The target was small ribosomal subunit protein uS4 from Thermococcus sibiricus.

Target sequence: MGDPKRQRKRYETPSHPWIKERLDRERVLVQKYALKNKKELWKHETQLKNFRRRARRLLAARGKQAEIERAQLLQRLARLGILPEGAHLDDVLSLTIDDILERRLQTLVFKKGLARTIKQARQLIVHGHIEVNGQIIRSPSYLVLKEEEDGITYGRASPFANSQHPERMVIEEVQKGEAQ

Starting minibinder: DIEERVLREDVEEEYREFMAQAEAALKDDPELLRRTIRALERLRERALADLTDESVDRFIMDVMELFYRAINR

A model of the two together, with the target as the first chain:
Amino acid sequence: MGDPKRQRKRYETPSHPWIKERLDRERVLVQKYALKNKKELWKHETQLKNFRRRARRLLAARGKQAEIERAQLLQRLARLGILPEGAHLDDVLSLTIDDILERRLQTLVFKKGLARTIKQARQLIVHGHIEVNGQIIRSPSYLVLKEEEDGITYGRASPFANSQHPERMVIEEVQKGEAQ
Amino acid sequence: DIEERVLREDVEEEYREFMAQAEAALKDDPELLRRTIRALERLRERALADLTDESVDRFIMDVMELFYRAINR
């Protein structure tokens, strides 16, 4: 026998598959992008729904003003690096939340090797160690324009601007040794 | 017009999705389900009373927060 008493109360929602699926998806995304909480994810999901709503309006609209607004929406999304140049409004309807989350300053700081982990990237940004084109940005959720990507650096007043700083030397060693 | 129709469609779509999720998640707690539905109805009426992109975005955020609180309580 040897079977210890088991608490079946843990499986309280196997009969609600879309709720479990939603909660699992949100947990994975919060963990993957090291978001502060689910509300931070929901704000980006709302941004996505806003983009899709604008696209639906413009797909239904007619006239020269609608053509101008379609071009402006697509140009804005291309500048954000969310869609490629030459995209169509239907491509806006196919966007995923990952397409937006990949453009967060926090994500790019980590992927550019300025931080050892995506959680560290968040801390560097919040504490004012990251500049975008010479301007300190303290918001991890700032959506970086394609033209701004090469301008993401350590702040000039930050200790991390010193290549001999202990934390920076550890980061550089990890990137050199493990990037290959 | 087209703008008002699309805004209204977004509110109603989010309302329908939340209602289905709430009914499935809370079917074993009818009192909580009833209170949750009443809160959703108030949120929907507020959004429909002033249809703008901002009010629809706020409705979407409020519905997500309402759902989260309901399934954790």
């Amino acid at each position: 026998m040897g079977d210890p008493k088991r608490q079946r109360k843990r499986y309280e929602t196997p009969s609600h598959p879309w709720i479990k699926e939603r909660l699992d998806r949100e947990r994975v995304l919060v963990q993957k992008y090291a978001l502060k909480n689910k509300k931070e994810l929901w704000k980006h999901e709302t941004q996505l729904k806003n983009f899709r709503r604008r696209a639906r309006r413009l797909l239904a609209a007619r006239g020269k003003q609608a053509e101008i607004e379609r071009a402006q929406l697509l140009q804005r999304l291309a500048r954000l690096g969310i869609l490629p140049e030459g995209a169509h409004l239907d491509d806006v309807l196919s966007l995923t939340i990952d397409d937006i989350l990949e453009r967060r300053l926090q994500t790019l700081v980590f992927k550019k090797g300025l931080a050892r982990t995506i959680k560290q990237a968040r801390q560097l940004i919040v504490h004012g160690h990251i500049e975008v084109n010479g301007q300190i940005i303290r918001s991890p959720s700032y959506l970086v324009l394609k033209e701004e990507e090469d301008g993401i650096t350590y702040g000039r007043a930050s200790p991390f601007a010193n290549s001999q700083h202990p934390e920076r030397m550890v980061i550089e060693e990890v990137q050199k040794g493990e990037a290959q | 017009d087209i703008e008002e129709r699309v805004l209204r469609e977004d509110v109603e779509e989010e309302y329908r999705e939340f209602m289905a999720q709430a009914e499935a998640a809370l079917k074993d707690d009818p009192e909580l389900l009833r209170r949750t539905i009443r809160a959703l109805e108030r949120l929907r009426e507020r959004a429909l009373a002033d249809l703008t992109d901002e009010s629809v975005d706020r409705f979407i955020m409020d519905v997500m927060e309402l759902f989260y609180r309901a399934i954790n309580r």

All structures and outcomes here came from computed predictions, not from measurements.

The first mutant carried M64V, in the binder's third helix, where methionine had rested against the target's W42. The edit was expected to hurt, though with some doubt, and the starting sequence remained the working design. Valine still reached W42, but the binder's I71 lost the target's L23. A short, branched side chain may have suited this helical site less well than a long, flexible one.

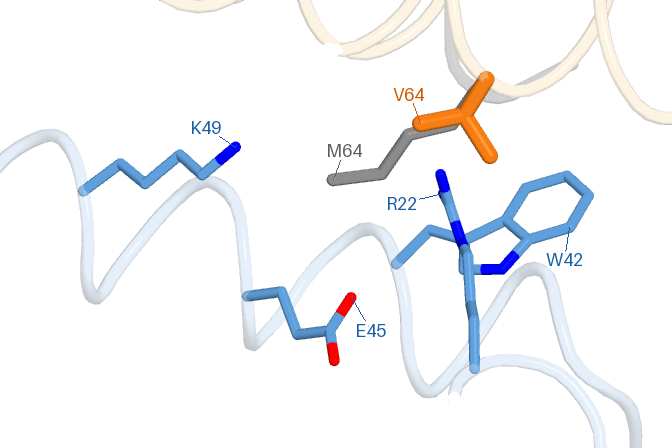
M64V beside target R22, W42, E45 and K49, with the old side chain gray, the new one orange and the target's residues blue. Dashes in these pictures mark polar contacts in a single prediction; some don't hold up in repeat predictions, and the text doesn't count them.

Q21F in the first helix came together with F67W and I71Q in the third. Q21 had hydrogen-bonded to target R22, F67 had grazed target I19 and R22, and I71 had leaned on target L23. The combination was expected to make little difference and was set aside. F21 met target I19, and W67 lay against target R22, L23 and E26, while Q71 scarcely reached L23. Gains and losses may have cancelled.

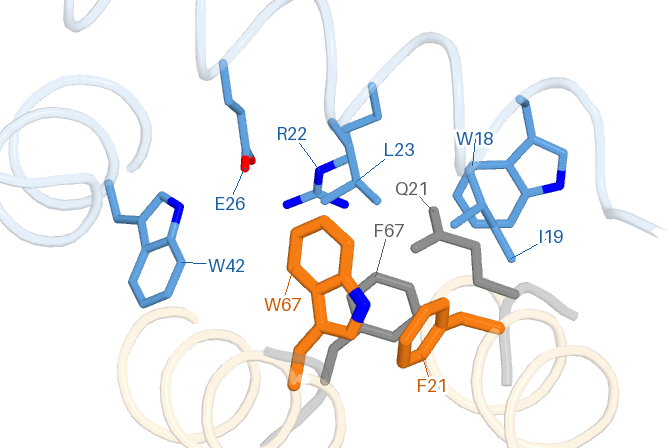
F67W and Q21F with target W18, I19, R22, L23, E26 and W42.

I2V shortened a side chain at the start of the first helix that touched target A60. It was expected neither to help nor to hurt, and was not kept. Valine contacted both A60 and R57 of the target, suggesting that isoleucine's extra carbon was dispensable.

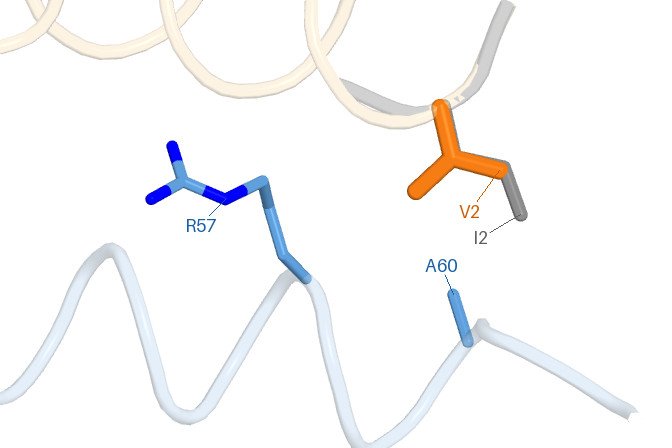
I2V near target R57 and A60, with the old binder overlaid on the new pose.

V6K replaced a first-helix valine that sat against target R53 and R57. This mutant was expected to hurt badly and was dropped. The binder could no longer be placed reliably, leaving no new contacts to read. Repulsion between lysine and the arginines was a plausible cause, as was losing valine's nonpolar fit against their stems.

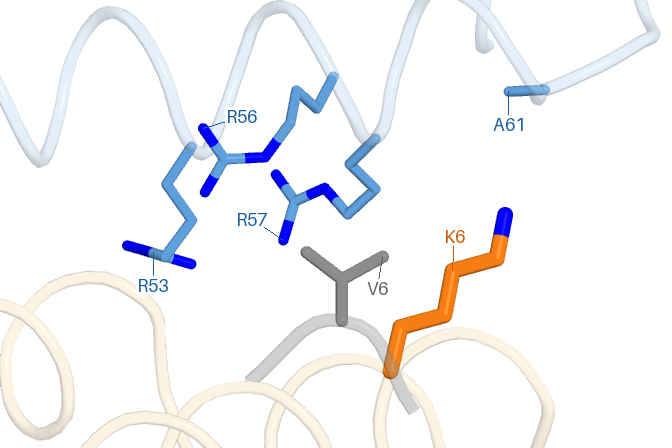
V6K with target R53, R56, R57 and A61.

The next mutant combined Q21Y, D53E and M64R. Q21 had its hydrogen bond to target R22; in the third helix, D53 formed salt bridges with target R53, R54 and R57, and M64 touched target W42. Together the edits were expected to help greatly, and this became the working design. Y21 spread across target W18, I19 and R22. The binder's E53 kept the bridge to R53 and hydrogen-bonded to target N50. R64 still lay on W42 and added a salt bridge to target E45, despite the nearby positive charges of target R22 and K49. Broader nonpolar contact and the new charge pair could both have contributed, but no single edit could be credited.

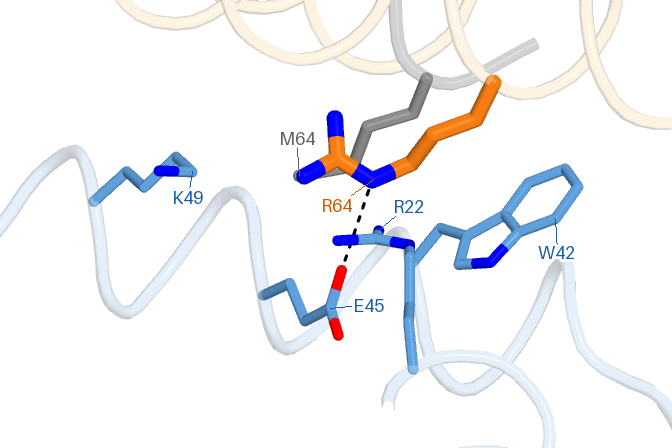
M64R among target R22, W42, E45 and K49.

V6Q put a neutral, polar side chain where valine now touched target R53, R56 and R57. It was expected to hurt severely, so valine stayed. Glutamine retained contact with R53 and hydrogen-bonded to R56, but the binder's E9 lost its salt bridge to R56, and Y21 lost target W18. Charge alone therefore seemed unable to explain this position's sensitivity; a compact nonpolar fit probably mattered.

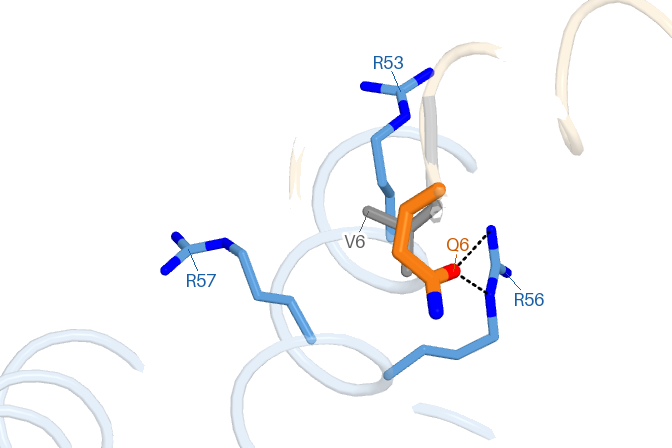
V6Q with target R53, R56 and R57.

One residue along, L7D exchanged a leucine in contact with target R53 for aspartate. The edit was expected to hurt greatly and was discarded. No dependable bound arrangement emerged. Although aspartate can pair with arginine, it offers little nonpolar surface and favors helices less than leucine does, and either drawback might have outweighed the attraction.

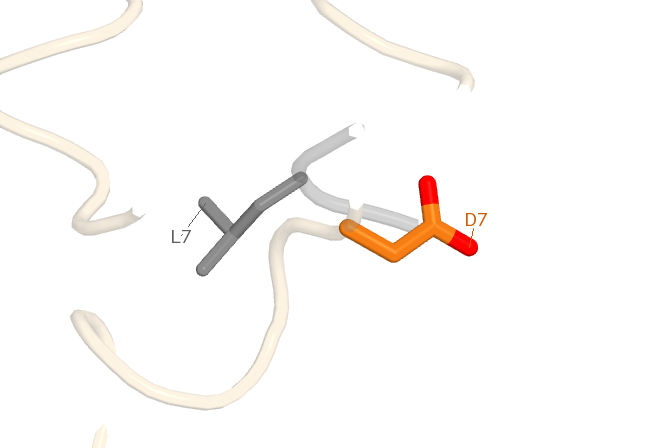
L7D with the old binder overlaid on the new pose and no target residue near enough to draw.

V6E placed an acid at the valine lying against target R53, R56 and R57. This too was expected to hurt badly, leaving the working design unchanged. The binder shifted: E6 paired with target R54 but approached the like charge of target E69, while the binder's I2 and E3 left R57 and L7 left R53. With positive, neutral polar and negative replacements all faring poorly, the site appeared to need a hydrophobic residue, however charged its surroundings.

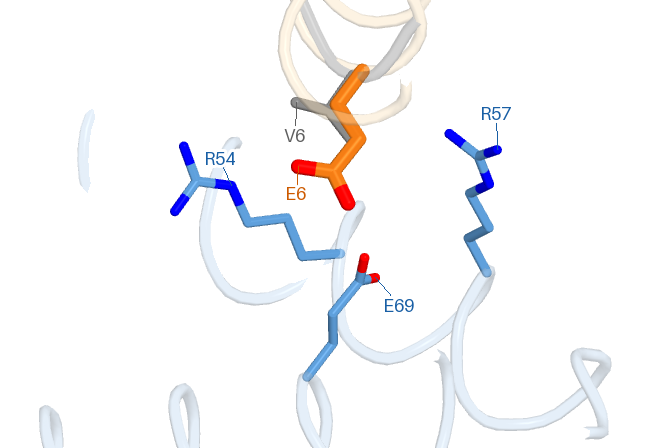
V6E near target R54, R57 and E69, with the old binder superimposed on the new pose.

Near the end of the first helix, A25I enlarged an alanine that only brushed target I19. The expected effect was negligible, and alanine was retained. Isoleucine reached target Y11 and I19, but the binder's Y68 and I71 lost target K38 and L23, respectively. Contact gained in one place may have been paid for in another.

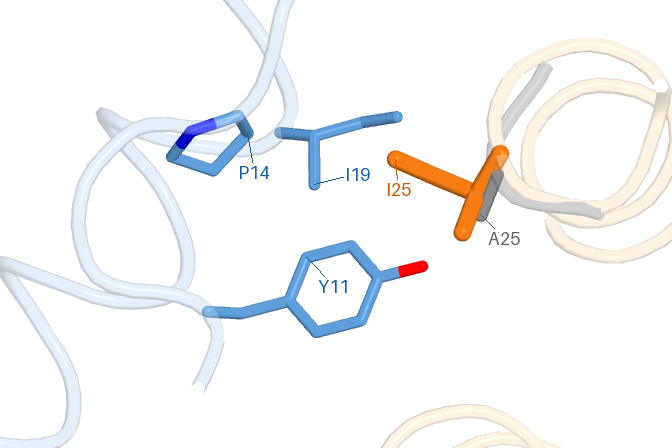
A25I near target Y11, P14 and I19, with the old binder laid over the new pose.

V6I, Y21I and E23R were made together in the first helix. V6 had contacted target R53, R56 and R57, Y21 had covered target W18, I19 and R22, and E23 had no consistent partner. The set was expected to hurt and was not carried forward. I6 touched the same arginines, I21 kept W18 and I19 but lost R22, and R23 found no lasting contact. The binder's E9 also lost its bridge to R56. Poorer reach at position 21 or extra bulk at position 6 might have been responsible, but the effects could not be separated.

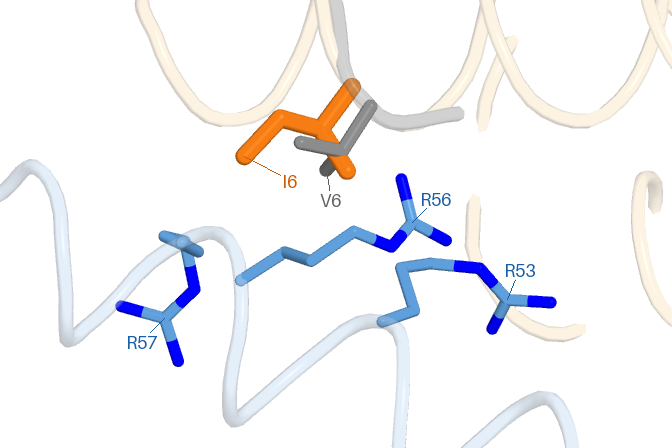
V6I with target R53, R56 and R57.

Another first-helix mutant joined D10E, E17Q and A20T. D10 had formed salt bridges with target R53 and R56, E17 had paired with target R22, and A20 had nestled against target W18. These edits were expected to hurt severely, and none was kept. The binder's placement was too uncertain for contacts to explain why. Lengthening one acid, neutralizing another and crowding a small residue's site were all possible causes.

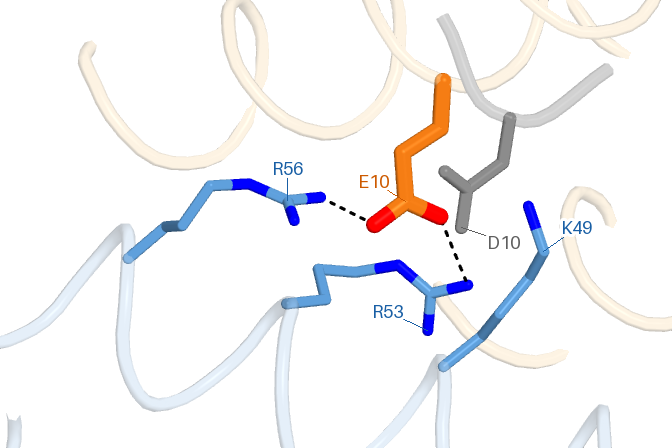
D10E with target K49, R53 and R56.

D10W changed only the aspartate that bridged target R53 and R56. By itself it was expected to hurt greatly, so D10 stayed. Again the prediction gave no trustworthy position for the binder. Tryptophan removed the negative charge and added a large ring, probably a poor exchange for a small acid beside these arginines.

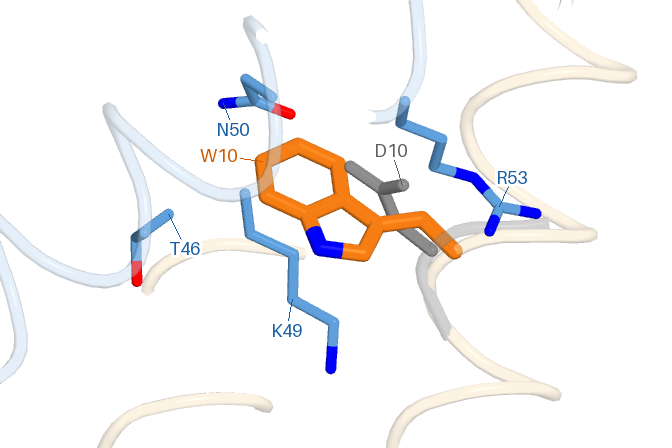
D10W near target T46, K49, N50 and R53, with the old binder overlaid on the new pose.

Y21M substituted methionine for the tyrosine lying across target W18, I19 and R22. The edit was expected to help and entered the working design. Methionine contacted I19 and R22 without gaining a partner, so the contacts alone did not explain the improvement. Its flexible, unbranched chain may have settled into the patch more easily than a ring or a branched isoleucine, while being more hydrophobic than the original glutamine.

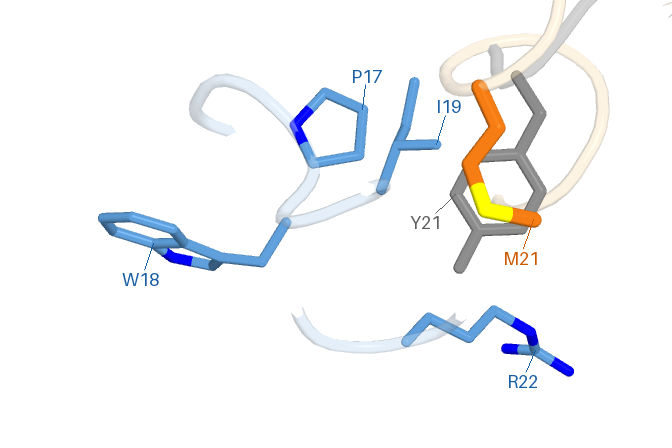
Y21M with target P17, W18, I19 and R22.

E14Q neutralized a glutamate in the middle of the first helix that lay alongside target K49 and formed a salt bridge with it. It was expected to help slightly and was kept. Glutamine stayed against K49 without the bridge. The contacts offered no clear reason for the gain, though an exposed charge pair can be worth little once the cost of shedding water is paid.

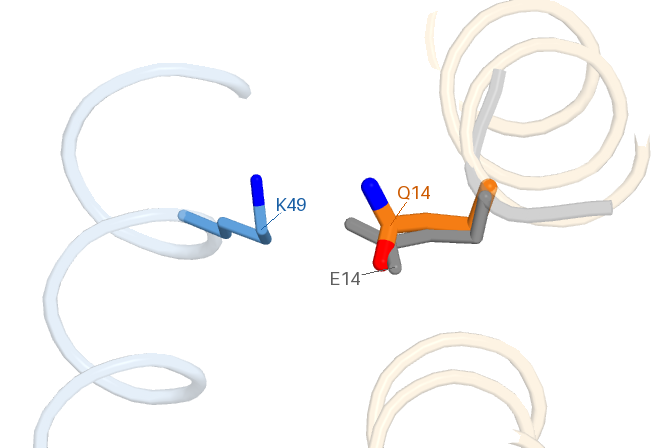
E14Q beside target K49.

The best design overall carried E14Q, Q21M, D53E and M64R relative to the start. Together these edits were expected to help greatly, and the interface was predicted with confidence.

Final sequence: DIEERVLREDVEEQYREFMAMAEAALKDDPELLRRTIRALERLRERALADLTEESVDRFIMDVRELFYRAINR

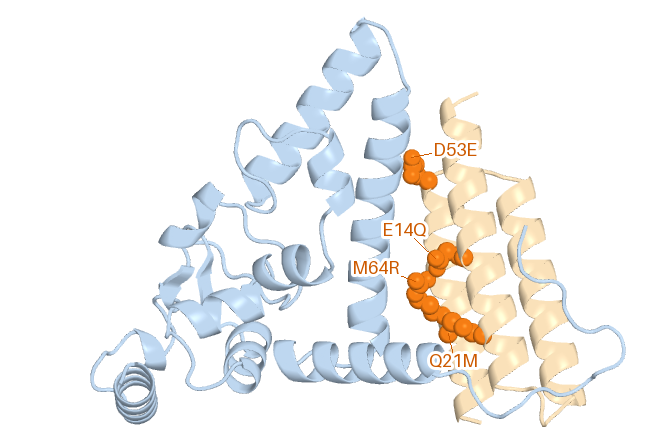
The whole final complex, with the target pale blue, the binder pale orange and side chains differing from the start as orange spheres.

Against the target's R53, R56 and R57, the predictions favored a mix of nonpolar and acidic binder residues: compact, hydrophobic V6, leucine at position 7 and a small acid at position 10. Further along the first helix, they preferred methionine to tyrosine at position 21, by target W18, I19 and R22, and slightly preferred glutamine to glutamate at position 14. In the third helix, the favored design set E53 against target N50 and R53, and the long R64 across target W42 toward E45, although neither edit was tested alone. The binder's M61, E65 and Y68 also surrounded W42 but were never varied. The changes to avoid were polar or charged residues at position 6, aspartate at 7, a bulky aromatic at 10 and, probably, a short branched residue at 64. Even facing so many arginines, an added acid was no substitute in the predictions for the hydrophobic side chains at positions 6 and 7.